Nanobody replacements at a site on a Mesorhizobium MmgE/PrpD family protein

A phenylalanine in a loop near the target's C-terminus sat at the centre of this binding site, with helices alongside it offering both polar and nonpolar side chains. The target was an MmgE/PrpD family protein from an unclassified Mesorhizobium, possibly a single domain of it, and the binder was a 117-residue nanobody. All structures and binding effects described here were computed, and none was measured.

Target sequence: MIKYHPVRLNELIDHYMETRSPHRSPVSVAAATRAILTVMPDCAVESPQLSNMIARSAVKHGHAVSFDLMTA

Starting nanobody: EVQLVESGGGLVQPGGSLTLSCAASGFTVSDYIMAWYRQAPGKKRELVAFIIIDDFTYYMDSVKGRFTISRDNAKNSVYLQMNSLRAEDTAVYYCAAIYGPSRGDSWGQGTLVTVSS

Each design was made from the running best, initially the starting nanobody, and compared with it. Replacements were always in the binder.

The first design carried Ile52Leu in CDR2, where isoleucine lay against target Arg56. Predicted binding was improved, and this became the running best. Leucine kept that contact and also reached target Asn52, although binder Phe50 lost target Val59 and binder Tyr58 lost target Ala64. Branching farther from the backbone may have fitted the helix surface better.

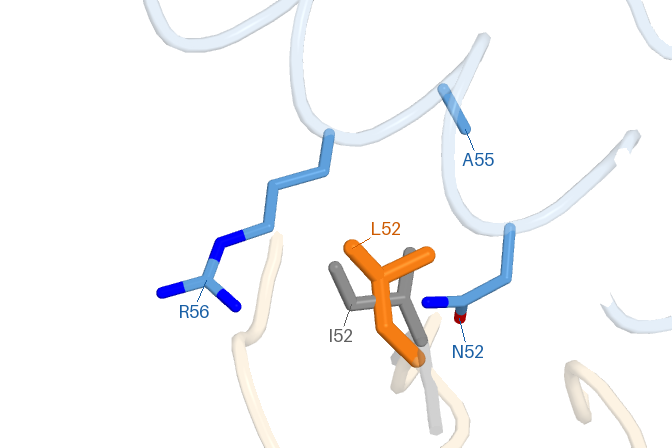
Ile52Leu beside target Asn52, Ala55 and Arg56, with the old side chain in gray, the new one in orange and target residues in blue. In every panel, a dashed line is a polar contact in that particular model; a bond that most other predictions lack is treated as absent in the text.

Gly100His/Ser102Phe changed CDR3, where the glycine grazed target Ser47 and Ser51 and the serine had no lasting contact. Predicted binding was essentially unchanged, and the pair was not kept. Histidine rested on target Ser47, phenylalanine covered target Ala30, Thr33 and Arg34, and binder Pro101 gained target Val29. The added contacts brought no evident benefit.

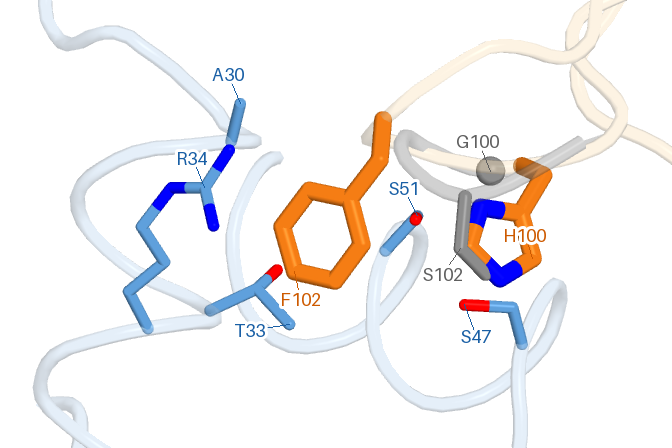
Gly100His/Ser102Phe with target Ala30, Thr33, Arg34, Ser47 and Ser51.

Phe50Ile replaced a CDR2 ring that lay against target Val65 and Phe67. The calculation strongly disfavored it and could not place the binder reliably, so no new contacts could be assigned. A shorter, branched side chain probably could not cover this nonpolar patch as the ring had.

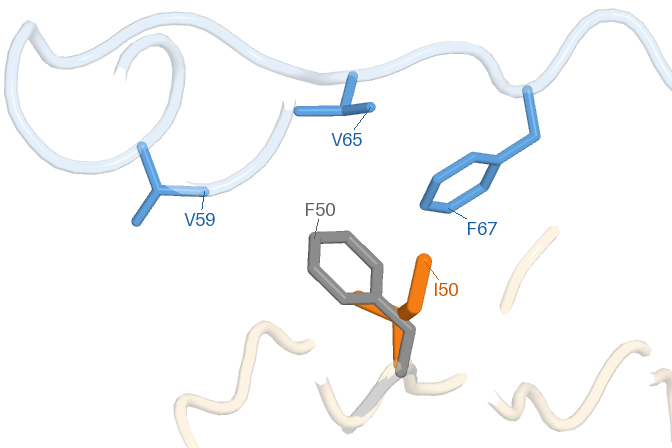
Phe50Ile, laid onto the earlier design's pose, with target Val59, Val65 and Phe67.

In Ile33Val/Asp54Phe, the original CDR1 isoleucine touched target Ser51, Asn52 and Phe67, and the CDR2 aspartate formed a salt bridge with target Arg56. Predicted affinity fell sharply, and no dependable binding orientation emerged. Valine may have left a gap, or phenylalanine may have been too bulky for its position; this design could not separate the two.

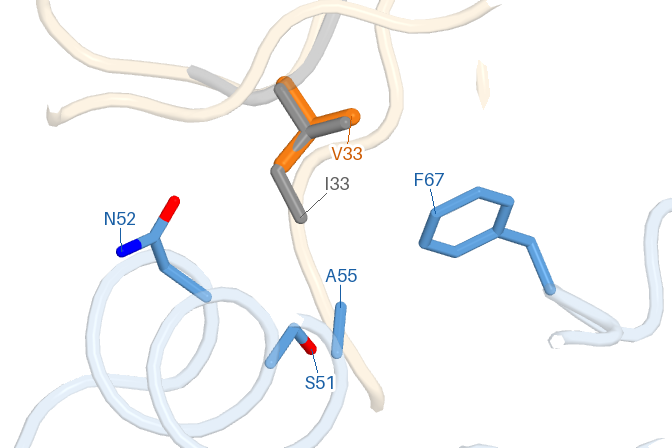
Ile33Val, laid onto the earlier design's pose, with target Ser51, Asn52, Ala55 and Phe67.

Phe56Ile/Ile98Trp altered a CDR2 phenylalanine that touched target Val59 and a CDR3 isoleucine that touched target Phe67 and Leu69. Predicted affinity rose greatly, and both replacements entered the running best. Binder Ile56 lay against target Arg56, while Trp98 spanned target Val29, Ser51, Phe67 and Asp68 and hydrogen-bonded to Ser51.

Elsewhere, binder Phe50 regained target Val59, binder Leu52 reached target Ala55, and binder Asp54 formed a hydrogen bond with target Asn52. Binder Tyr37, Asp105 and Trp107 all lost contact with target Leu69. Tryptophan's broad ring and hydrogen-bond donor plausibly suited this mixed surface, but neither replacement was tried alone, so the credit belonged to the pair.

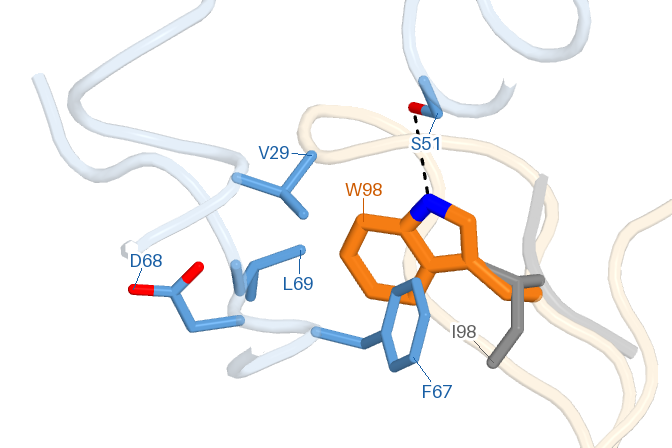
Ile98Trp with target Val29, Ser51, Phe67, Asp68 and Leu69.

Asp105Asn removed the charge from a CDR3 residue that only brushed target Phe67. This design was favored by the calculation and became the running best. Asparagine made the same faint contact, and binder Leu52 settled against target Asn52 again. The contacts explained little, though losing a negative charge near the target loop that carries Asp68 may have helped.

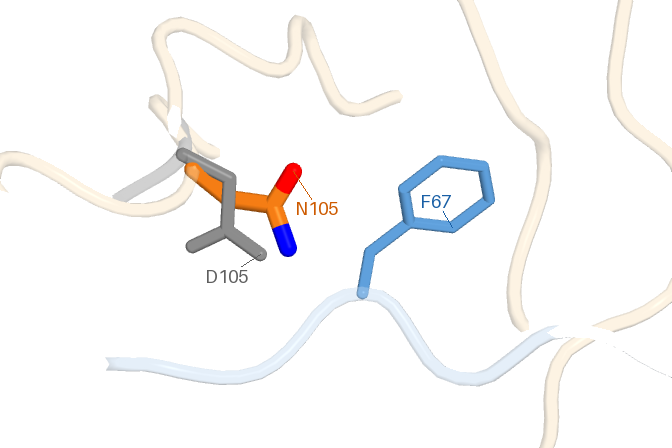
Asp105Asn with target Phe67.

Asp54Leu replaced the aspartate that hydrogen-bonded to target Asn52 and paired with target Arg56. Predicted binding was about the same, and the running best stood. Leucine made no persistent contact with the target. The aspartate's polar bonds were apparently worth little overall, perhaps because water competes well for such partners. In hindsight, losing the salt bridge was unlikely to explain the Ile33Val/Asp54Phe result alone, although the surrounding sequence had since changed.

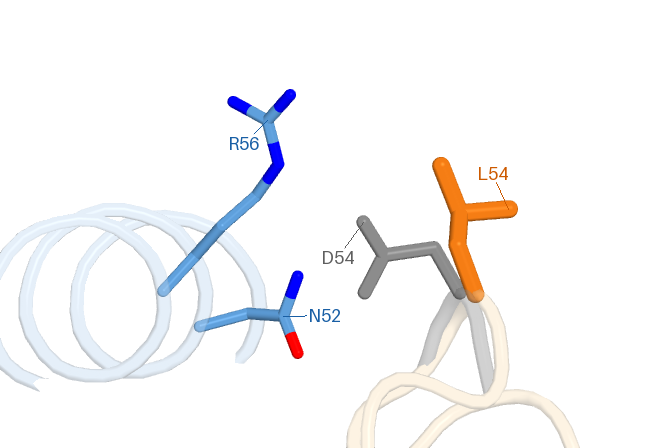
Asp54Leu with target Asn52 and Arg56.

Leu52Ala/Pro101Tyr involved both CDR2 and CDR3. The leucine lay along target Asn52, Ala55 and Arg56, while the proline touched target Ala30, Thr33 and Met70 and shared a backbone hydrogen bond with Met70. Predicted binding was greatly reduced. Alanine scarcely reached Asn52, and binder Asp54 lost its hydrogen bond there, though binder Phe50 picked up Ala55. Tyrosine kept Thr33, Met70 and the backbone bond but lost Ala30. Poorer packing on the helix was a likely cost, but the tyrosine could also have contributed.

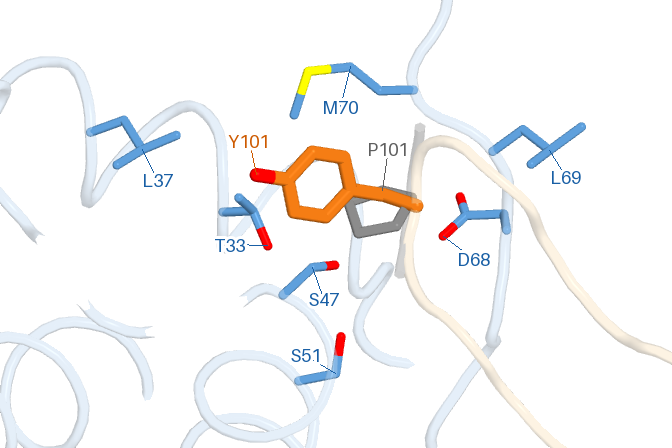
Pro101Tyr with nearby target residues, including Thr33, Leu37, Ser47 and Met70.

Asp54Glu/Pro101Leu lengthened the acidic residue bonded to target Asn52 and Arg56 and replaced the proline resting on target Ala30, Thr33 and Met70. Predicted affinity fell. Glutamate preserved both polar bonds and also leaned on Arg56. Leucine retained the proline's contacts, adding target Val29 and a backbone hydrogen bond to target Ser47, while binder Trp98 lost Val29. Leucine may have crowded the tryptophan or loosened a loop that proline had stiffened, though this pair alone could not assign the cause.

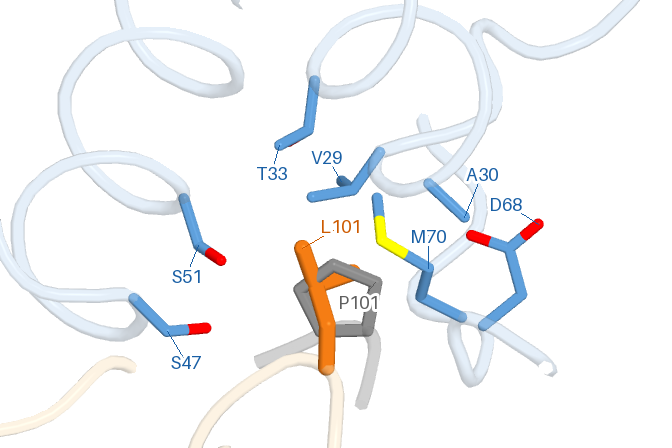
Pro101Leu with nearby target residues, including Val29, Ala30, Thr33, Ser47 and Met70.

Gly104Pro changed a CDR3 glycine that made only glancing contact with target Leu69. The design was strongly disfavored by the calculation. Proline touched Leu69 just as lightly, but binder Trp98 lost its hydrogen bond to target Ser51. Glycine allows backbone angles that proline cannot adopt, so the replacement may have reshaped the loop that positioned the tryptophan.

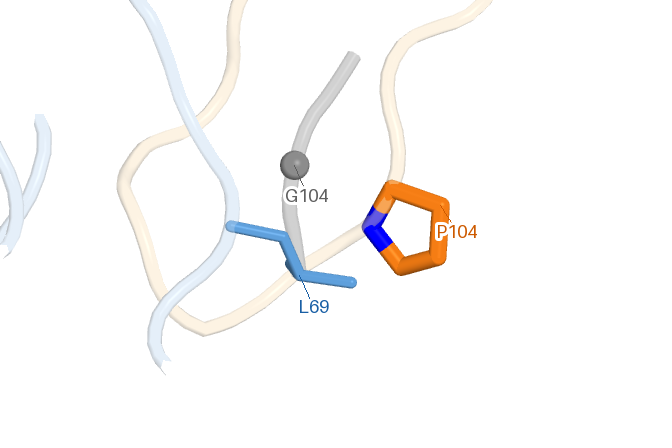
Gly104Pro with target Leu69.

Asp31Val was made in CDR1, where the aspartate skimmed target Pro48. It left predicted binding effectively unchanged and was not carried forward. Valine also only skimmed Pro48, suggesting that the position was too peripheral for a small nonpolar side chain to help.

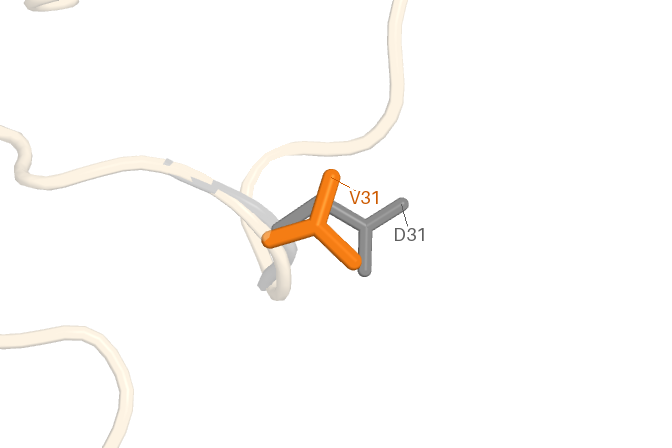
Asp31Val, with no target residue close enough to be drawn.

Asp31Ser put a small polar residue in place of the same aspartate at the fringe of target Pro48. The calculation showed no clear preference, so aspartate stayed. Serine was similarly remote from the target, and binder Leu52 lost its contact with target Asn52 without evident cost. Charge at position 31 seemed unimportant.

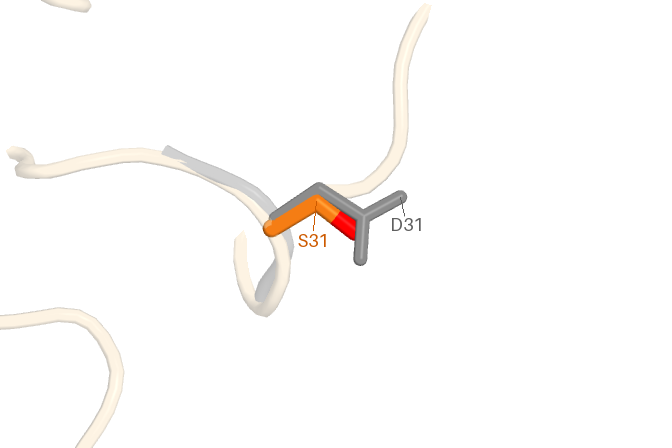
Asp31Ser, with no target residue near enough to appear.

Tyr58Ile exchanged a CDR2 ring that rested on target Val59 and Ala64. Predicted affinity held about level, and the running best was retained. Isoleucine kept only Val59, while binder Phe50 lost target Val59 and binder Leu52 lost target Ala55. This edge of the interface appeared to tolerate somewhat lighter packing.

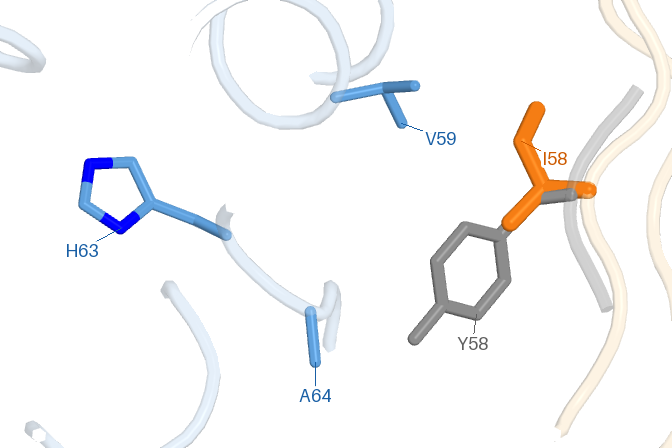
Tyr58Ile with target Val59, His63 and Ala64.

Gly104Val added a branched side chain to the glycine that grazed target Leu69. Predicted affinity fell steeply. Valine made no firmer contact, binder Ile33 lost target Asn52, and binder Trp98 lost both its hydrogen bond to target Ser51 and its contact with target Asp68. Since proline and valine disrupted the same bond, the loop probably needed glycine's small size or backbone freedom.

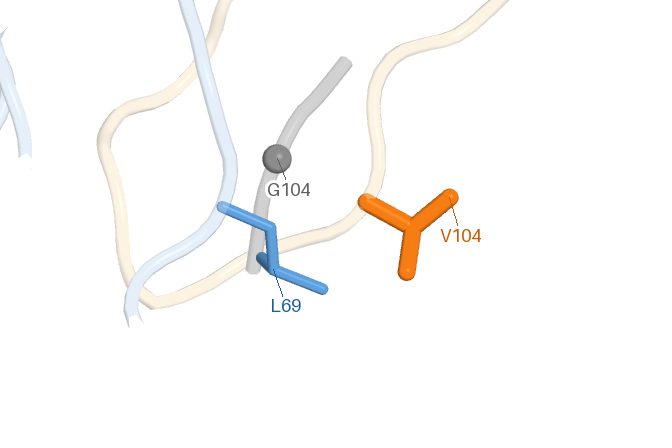
Gly104Val with target Leu69.

Asp54Glu, on its own, extended the aspartate that bonded to target Asn52 and Arg56. Predicted binding was practically unchanged, and the replacement was not kept. Glutamate maintained the hydrogen bond and salt bridge and added packing against Arg56. This pointed to Pro101Leu, alone or in combination, as the likely source of the loss with Asp54Glu/Pro101Leu.

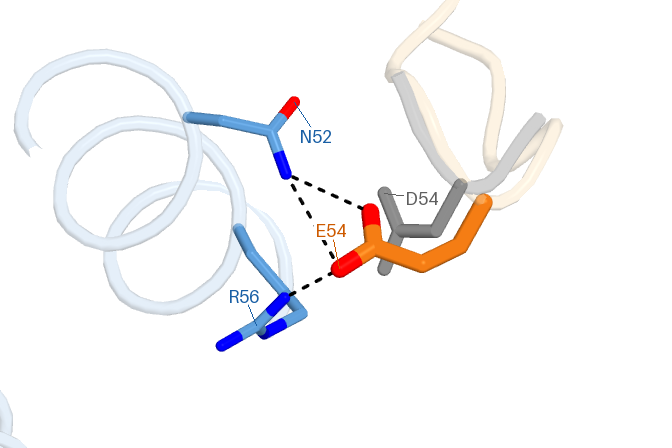
Asp54Glu with target Asn52 and Arg56.

Ser102Tyr enlarged a CDR3 serine that lightly brushed target Leu69. The calculation neither favored nor disfavored it, and serine remained. Tyrosine lay against target Met70. As with the earlier phenylalanine here, a ring found extra contact without apparent gain, perhaps because it remained largely exposed to water.

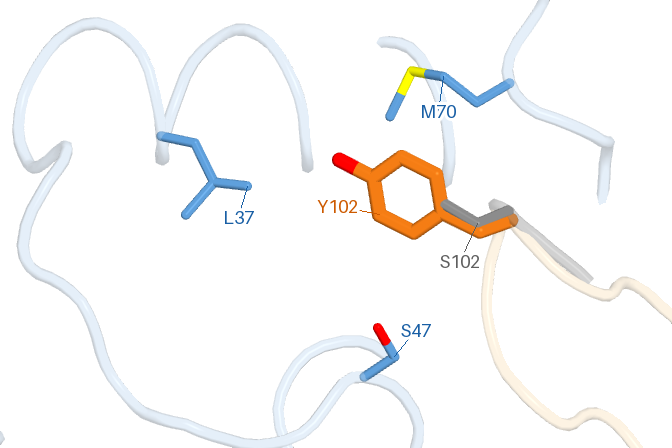
Ser102Tyr with target Leu37, Ser47 and Met70.

The best design overall carried Ile52Leu/Phe56Ile/Ile98Trp/Asp105Asn. Its predicted binding was greatly improved over the starting nanobody's, and its interface was modelled with confidence.

Best design: EVQLVESGGGLVQPGGSLTLSCAASGFTVSDYIMAWYRQAPGKKRELVAFILIDDITYYMDSVKGRFTISRDNAKNSVYLQMNSLRAEDTAVYYCAAWYGPSRGNSWGQGTLVTVSS

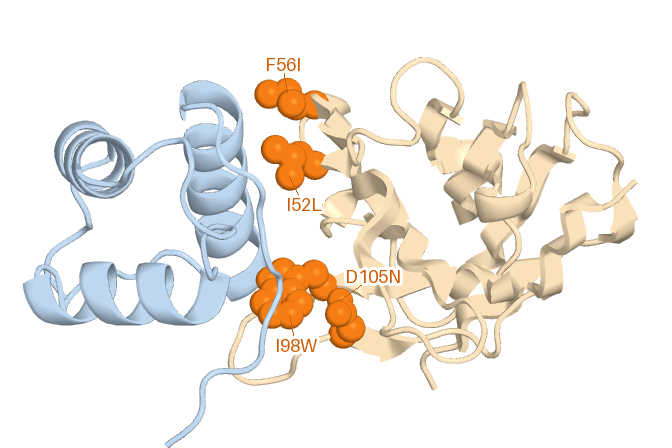
The whole final complex, with the target in pale blue, the binder in pale orange and side chains that differ from the start as orange spheres.

Against this target, the predictions favored a nonpolar cluster around target Phe67, supplied by binder Ile33, Leu47, Phe50 and Trp98. They preferred an aromatic ring to isoleucine at binder position 50, and favored tryptophan at 98, hydrogen-bonded to target Ser51, in combination with isoleucine at 56. Binder Leu52 was preferred to isoleucine along the target helix bearing Asn52, Ala55 and Arg56. In CDR3, the favored residues were proline at 101 against target Ala30, Thr33 and Met70, glycine at 104, and neutral asparagine at 105.

The predictions argued against Phe50Ile and against proline or valine at 104. Smaller side chains at binder positions 33 and 52, phenylalanine at 54 and larger residues at 101 also appeared in disfavored designs, though only within pairs. Binder positions 31, 54, 58 and 102 tolerated the single replacements tried. Extra contacts or a salt bridge at those positions counted for less in the calculation than central packing and, by inference, the shape of CDR3.